# Side-chain replacements in a minibinder against a bacterial four helix bundle protein

The target is a four helix bundle protein from bacteria.

Target sequence: MAEGNDILRFEDLRAWQLGRELSKRIYALTAGEQFSRDYGLRDQVQRAAVSVMTNVSEGFERGSNKDFVRFLFISRGSVGEVRSLLYVALDQGYIDDKVFKEITAICIESSRVTWGLIKSLRKKADWVTGVKTILAGLTFGHFSLSTTLTS

Starting minibinder sequence: GLSPEFRQDITAFLERILELIAESAMQNPEEVDEMKAELERAIAAFVEEGSAEAVFRLMERVMAYRRRRGLPVDGDAARVEALRRRYRAMQ

Backbone model:
């Protein structure tokens, strides 16, 4: 059986993997000679990048779809924060246009993938609600109409 | 016909199956989609025919899937066997 499609742990999620890649790239960028000396911007963009992946993993481990969706929204907000901070790094000359475009592309993909996961979880919740309604109808009709043949 | 108590117990069992499938949906989407469709068919067979066999088969499939993934199935195996035994006694 192909296990490549299995999501058994948060490391299997593309949203988490993109957050990890983003963190790795941001740490590499902020080690640059000029960038590393801007302690405030470096700290802020590093924290935002790490938050992308850690909110995915925390949401996953919470065990409910509602909590997971909430944390995925927070993760997506952190992606937006990284995107904004990259403009500051570009304006200061810490990164060039090529690097800016490369990392921005990772951010855009992360946001899109995370949104797709949110939509999937919401669709699943709708299905669950629908089935619960059907099952409630079975219980309700059972009590209303039953004639028992057992003691 | 099936006793009201048994029908209630099958309905509760279907709710358990639903819960387990929903917990599994973050994992293998294709196999989970198959289990979702199978749940809908099992409910239909139970409502339309009074047949619980599809319900029992589905729980066994869900348990097998979860065991492969290291997810808990505590008590569900004993529960399906007890319900199957009661069902056969009514046939």
């Amino acid at each position: 059986m192909a296990e490549g499609n299995d999501i058994l742990r948060f490391e299997d999620l593309r949203a988490w993997q993109l957050g990890r890649e983003l963190s790795k790239r941001i740490y590499a960028l902020t080690a640059g000679e000029q960038f590393s000396r801007d302690y405030g911007l470096r700290d802020q963009v590093q924290r935002a990048a790490v938050s992308v992946m850690t909110n995915v993993s925390e949401g996953f481990e919470r065990g409910s779809n509602k909590d997971f969706v909430r944390f995925l929204f927070i993760s997506r907000g952190s992606v937006g924060e990284v995107r904004s901070l990259l403009y500051v790094a570009l304006d200061q000359g810490y990164i060039d246009d090529k690097v800016f475009k490369e990392i921005t592309a990772i951010c855009i993909e992360s946001s899109r993938v995370t949104w797709g996961l949110i939509k999937s979880l919401r669709k699943k919740a709708d299905w669950v609600t629908g089935v619960k309604t059907i099952l409630a109808g079975l219980t309700f009709g059972h009590f209303s109409l039953s004639t028992t043949l057992t003691s | 016909g099936l006793s009201p108590e048994f029908r209630q117990d099958i309905t509760a069992f279907l709710e358990r199956i639903l819960e387990l499938i929903a917990e599994s949906a973050m994992q293998n989407p294709e196999e989970v989609d198959e289990m979702k469709a199978e749940l809908e068919r099992a409910i239909a067979a139970f409502v339309e025919e009074g047949s619980a066999e599809a319900v029992f088969r589905l729980m066994e499939r869900v348990m097998a899937y979860r065991r492969r993934r290291g997810l808990p199935v505590d008590g569900d195996a004993a529960r399906v066997e007890a319900l199957r035994r009661r069902y056969r006694a009514m046939q």

All complexes described here are computer models, and the binding outcomes drawn from them are predictions, not measurements.

## 1. P4D, L14V and E40G

The first mutant combines P4D, L14V and E40G. In the binder's first helix, P4 has no steady target contact and L14 rests against target L135; in the second, E40 hydrogen-bonds to target W127. Predicted binding is reduced relative to the starting design. The mutant cannot be placed reliably on the target. A smaller hydrophobic side chain, a lost hydrogen bond or a helix loosened by glycine could each be responsible.

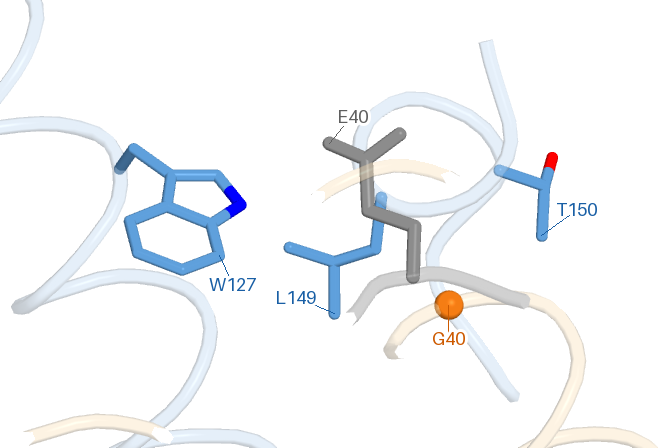
E40G beside target W127, L149 and T150, with the old side chain in gray, the new residue in orange and target residues in blue. Throughout, dashed lines are the polar contacts of just the one model drawn; the text goes by what most predictions agree on, which may be fewer bonds.

## 2. I21S

I21S replaces a first-helix isoleucine that lies against target W127. The mutant is predicted to bind worse, and its position on the target is uncertain. Small, polar serine probably cannot cover the tryptophan ring as isoleucine does.

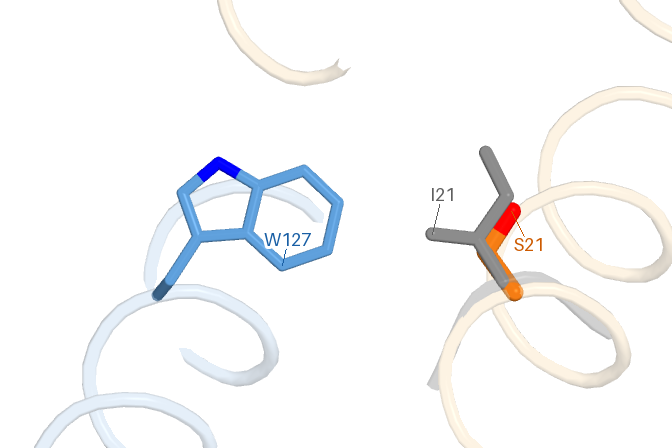
I21S near target W127, with the mutant laid onto the earlier design's pose.

## 3. L18I

Binder L18, also in the first helix, touches target W127, V128, V131 and K132. The replacement L18I is predicted to weaken binding, and no dependable complex emerges. Isoleucine matches leucine in size but branches nearer the backbone, so shape appears to matter here.

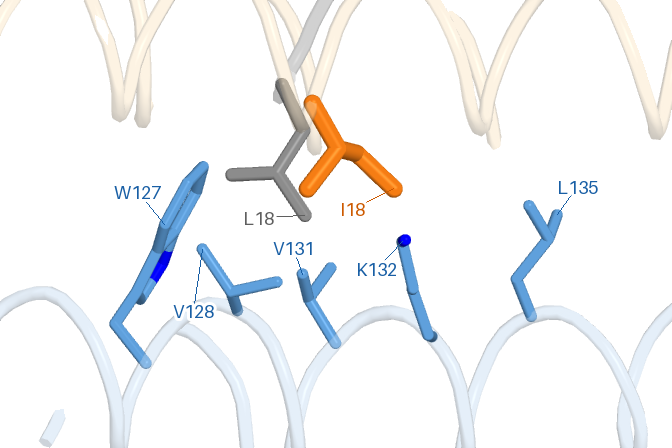
L18I among target W127, V128, V131, K132 and L135.

## 4. N28H

N28H alters the loop after the binder's first helix, where asparagine touches and hydrogen-bonds to target D6. Predicted binding is essentially unchanged, and the replacement is not kept. Histidine finds no lasting partner, which suggests that the original bond contributes little.

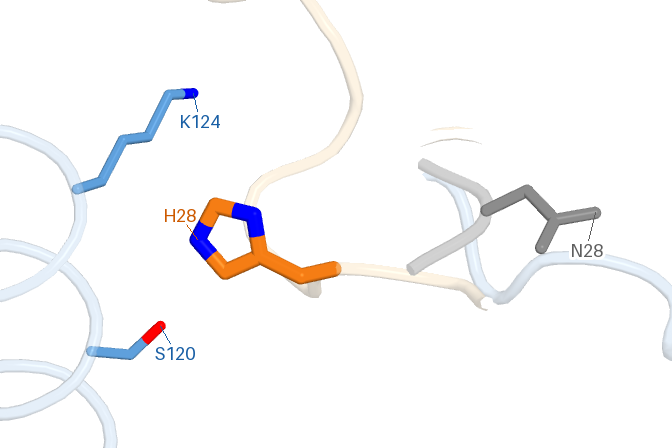
N28H near target S120 and K124, with the old binder laid onto the new pose.

## 5. Q27D

Q27D changes the neighboring loop residue, which contacts target I7 and shares a backbone hydrogen bond with it. Predicted affinity is about the same, so the starting design stays. Aspartate touches target I7 and L13 without that bond. Binder I21 and S24 gain backbone hydrogen bonds to target K124 as binder A25 loses contact with it, and these shifts may cancel out.

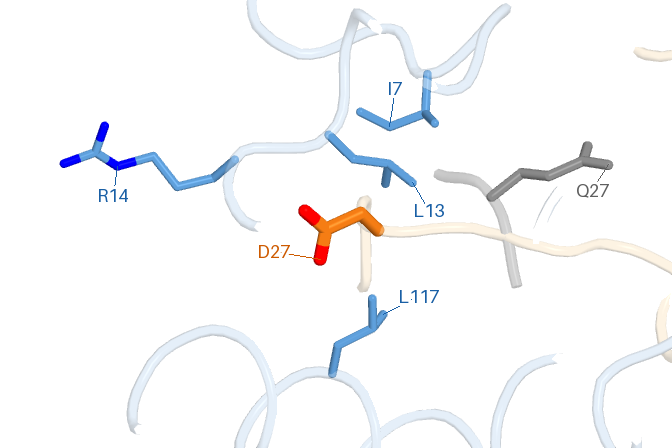
Q27D near target I7, L13, R14 and L117, with the old binder laid onto the new pose.

## 6. E15L, E40I and I43F

This mutant carries E15L, E40I and I43F. Binder E15 and I43 meet target L135 from the first and second helices, while E40 hydrogen-bonds to target W127. Predicted binding is weaker, with no trustworthy placement. Isoleucine cannot supply the side-chain hydrogen bond and phenylalanine may crowd the interface, but the effects cannot be separated.

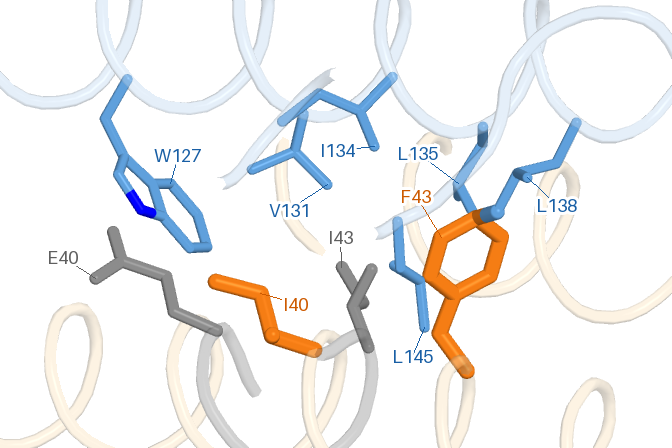
I43F and E40I with target W127, V131, I134, L135 and L138.

## 7. S3E, E5V and R7M

S3E, E5V and R7M replace residues near the binder's amino terminus, none in steady contact with the target. The mutant is predicted to bind about equally well and is set aside. Only M7 reaches the target, grazing its L138, so these positions are probably too peripheral to matter much.

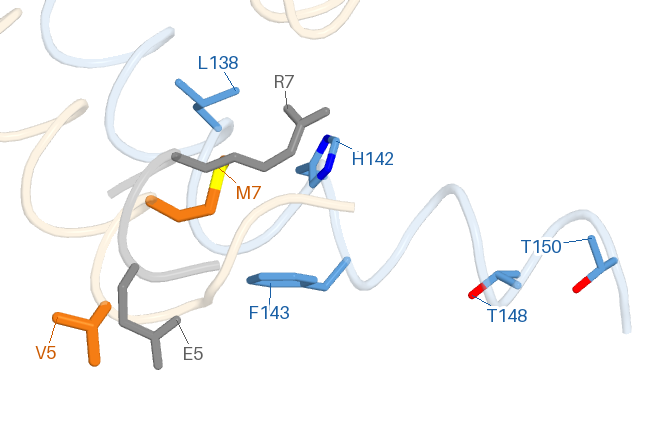
R7M and E5V with target L138, H142 and F143.

## 8. K36M

K36M replaces a second-helix lysine that leans on target W127. Predicted binding is improved, making this the best design so far. Methionine touches both W127 and K124 of the target, although binder A25 loses its packing against the latter. An uncharged, flexible side chain plausibly suits the aromatic ring and the target lysine's hydrocarbon stem, while avoiding repulsion between positive charges.

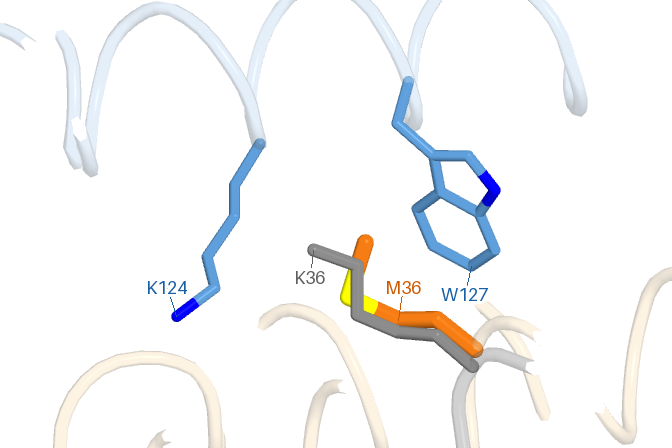
K36M beside target K124 and W127.

## 9. A25F, M26P and E40D

A25F, M26P and E40D are added to the K36M design. There, binder A25 has a backbone hydrogen bond to target K124, M26 touches target F68, L117 and L121, and E40 touches and hydrogen-bonds to target W127. Predicted affinity is higher, and all three replacements are carried forward.

At the end of the first helix, F25 lies against target N65, K124 and V128. In the loop, P26 meets target F60, F68 and L121. D40 preserves the bond to tryptophan, while binder R69 loses its salt bridge with target D6. Phenylalanine may fill space that alanine leaves empty and proline may stiffen the loop, though no replacement can be credited alone.

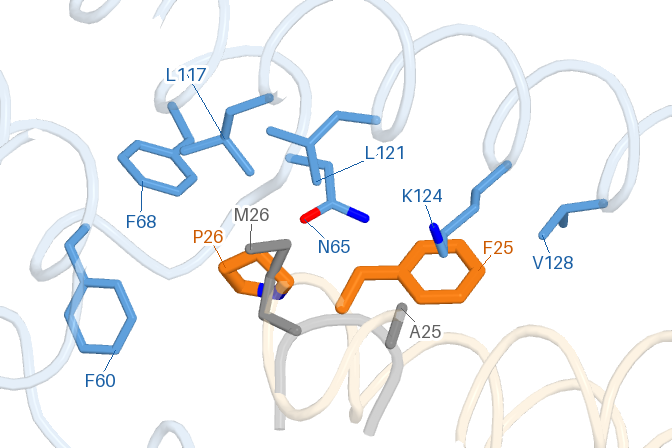
M26P and A25F with target F60, N65, F68, L121, K124 and V128.

## 10. L18M

L18M revisits the binder leucine that contacts target W127, V128, V131 and K132. Predicted binding is comparable to that of the best design so far, which retains leucine. Methionine keeps the same partners, perhaps because its unbranched chain adapts where isoleucine cannot. Gains elsewhere, including a backbone hydrogen bond between binder F25 and target I7, accompany lost contact between binder I43 and target L135.

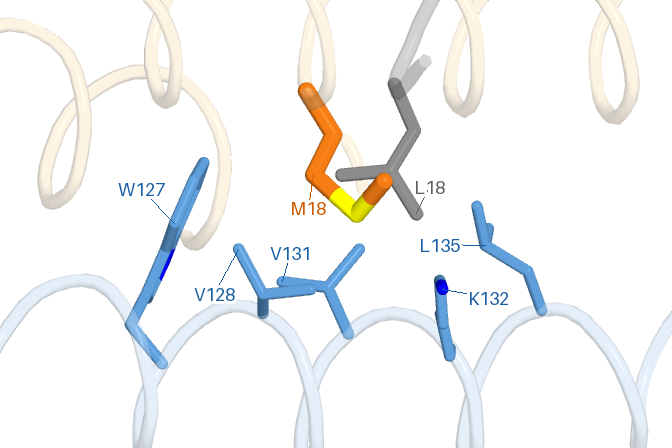
L18M among target W127, V128, V131, K132 and L135.

## 11. V62I

V62I enlarges a third-helix residue that has no regular contact with the target. Predicted affinity is lower, so valine stays. Isoleucine also remains off the interface, while binder I21 gains a backbone hydrogen bond to target K124 and binder A22 meets target V128. These contacts do not explain the decline.

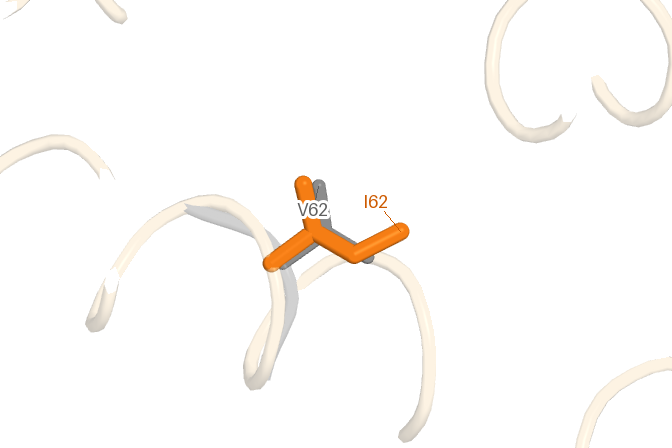
V62I, with the old binder laid onto the new pose and no target residue close enough to draw.

## 12. Q27K, P29D, D33E and R69I

This mutant combines Q27K, P29D, D33E and R69I. In the binder's loop, Q27 contacts target I7 and P29 brushes target I7 and K124. D33, in the second helix, forms a salt bridge with target K124, and R69, in the third, touches target L8. Together the replacements are predicted to strengthen binding, and all are kept.

K27 and I69 both rest against target L8, D29 has no stable contact, and E33 only skims target S120 and K124. Binder N28 gains a hydrogen bond to that lysine. Better nonpolar packing around target L8 is a possible cause, but individual contributions are unresolved.

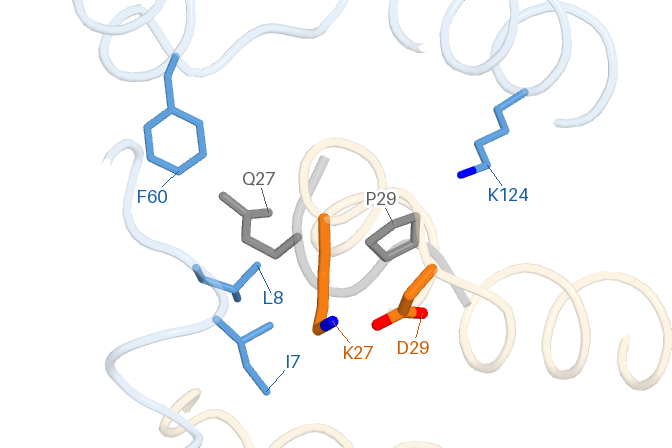
Q27K and P29D with target I7, L8, F60 and K124.

## 13. N28D

In the best design so far, binder N28 touches target L117 and hydrogen-bonds to target S120 and K124. With N28D, predicted binding is stronger, and the replacement is carried forward. Aspartate itself holds no steady contact, and binder D40 loses its packing against target W127. However, binder K27 gains a hydrogen bond to the backbone of target D6, and the backbones of binder I69 and target L8 now hydrogen-bond. Histidine also gives up contact here, in the starting design, without benefit, so aspartate may act indirectly by favoring a different loop arrangement.

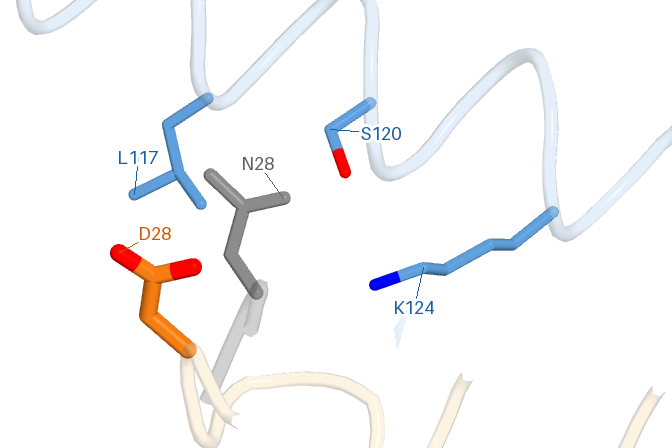
N28D near target L117, S120 and K124.

## 14. L18F, P26E, K27R and L39V

L18F, P26E, K27R and L39V arrive together. Binder L18 contacts target W127, V128, V131 and K132, and P26 contacts target F60 and F68. K27 engages target L8 and the backbone of target D6, while L39 touches target W127. Predicted binding is greatly reduced, and the mutant is dropped. Its placement is unreliable, so explanations are tentative: phenylalanine may be too bulky, valine too short, or glutamate ill suited to an aromatic surface.

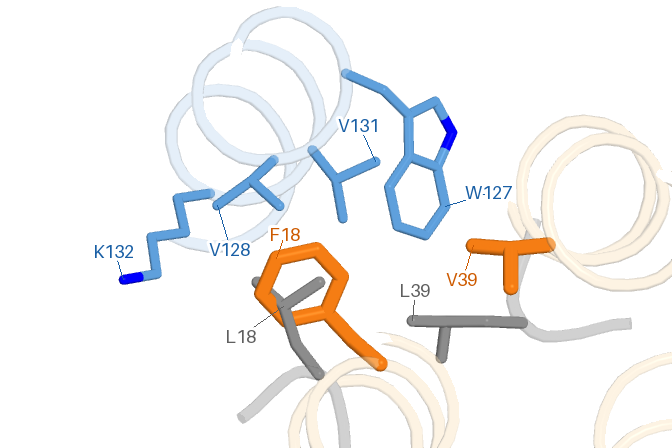
L18F and L39V with target W127, V128, V131 and K132.

## 15. R68H

R68H replaces a third-helix arginine that forms a salt bridge with target D6. The mutant is predicted to bind far worse, so arginine stays. Histidine, shorter and mostly neutral, makes no persistent contact, and the hydrogen bonds from binder K27 and I69 to the target backbone disappear too. The salt bridge therefore seems to hold the target's amino-terminal loop in place for its other partners.

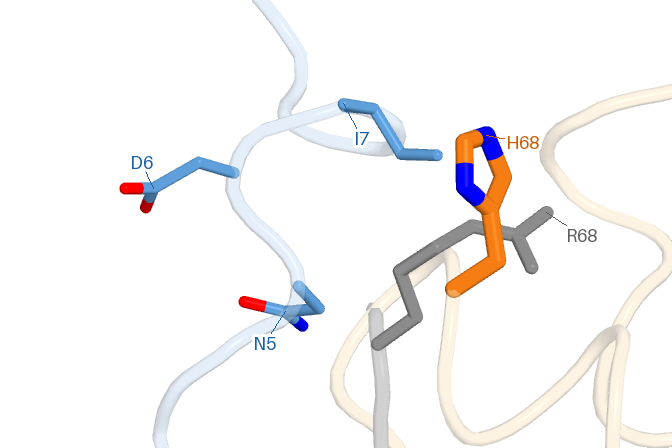
R68H near target N5, D6 and I7.

## 16. L14Q, A22L, P26N and E33H

This mutant carries L14Q, A22L, P26N and E33H. Beforehand, binder L14 touches target L135, A22 has a backbone hydrogen bond to target N65, P26 meets target F60 and F68, and E33 forms a salt bridge with target K124. Predicted affinity is much lower, and none of the replacements is kept.

Q14 and N26 retain their neighbors, L22 touches target V128, and H33 only grazes target S120 and K124. Binder K27 and I69 lose their bonds to the target backbone, although F25 and D40 gain contacts with target K124 and W127, respectively. Polar amides against hydrophobic surfaces and the missing salt bridge may both contribute.

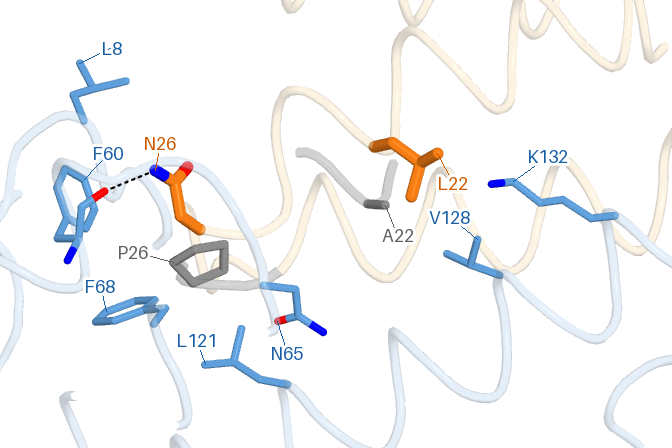
P26N and A22L with target F60, N65, F68, L121 and V128.

## The resulting design

The best design overall is mutant 13: GLSPEFRQDITAFLERILELIAESFPKDDEEVEEMMAELDRAIAAFVEEGSAEAVFRLMERVMAYRRRIGLPVDGDAARVEALRRRYRAMQ

It carries A25F, M26P, Q27K, N28D, P29D, D33E, K36M, E40D and R69I, and is predicted to bind far better than the starting design, with a confidently modeled interface.

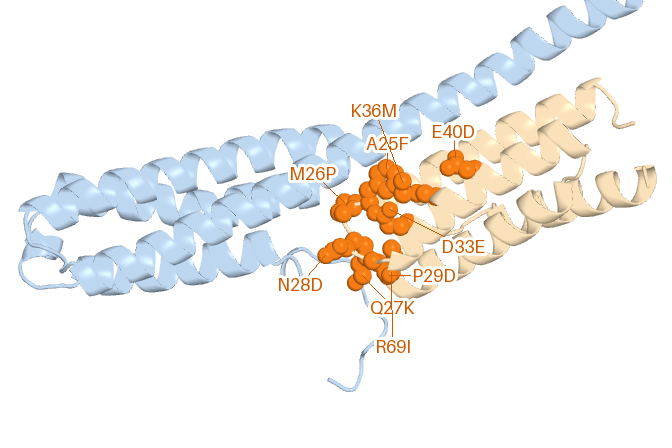
The final complex, with the target in pale blue, the binder in pale orange and side chains that differ from the start as orange spheres.

## What the predictions favor

Along the target helix from K124 to L138, the predictions favor mostly hydrophobic cover from binder positions 14, 18, 25, 36, 39, 43 and 47. Single replacements support leucine or methionine at 18, methionine over lysine at 36, and isoleucine over serine at nearby 21. Phenylalanine at 25 and proline at 26, the latter facing target F60 and F68, have support only in combination. So do acidic residues at 33 and 40, which pair with target K124 and W127.

At the target's amino-terminal loop, the models favor arginine at binder position 68 opposite target D6, with aspartate at 28 apparently helping indirectly. Binder K27 and I69, introduced within a larger set, flank target L8 and bond to the loop's backbone.

The predictions argue against serine at 21, isoleucine at 18 or 62, and especially histidine at 68. Less certainly, because the evidence comes from combined replacements, they disfavor polar side chains at 14 and 26 and the loss of the acidic groups at 33 and 40.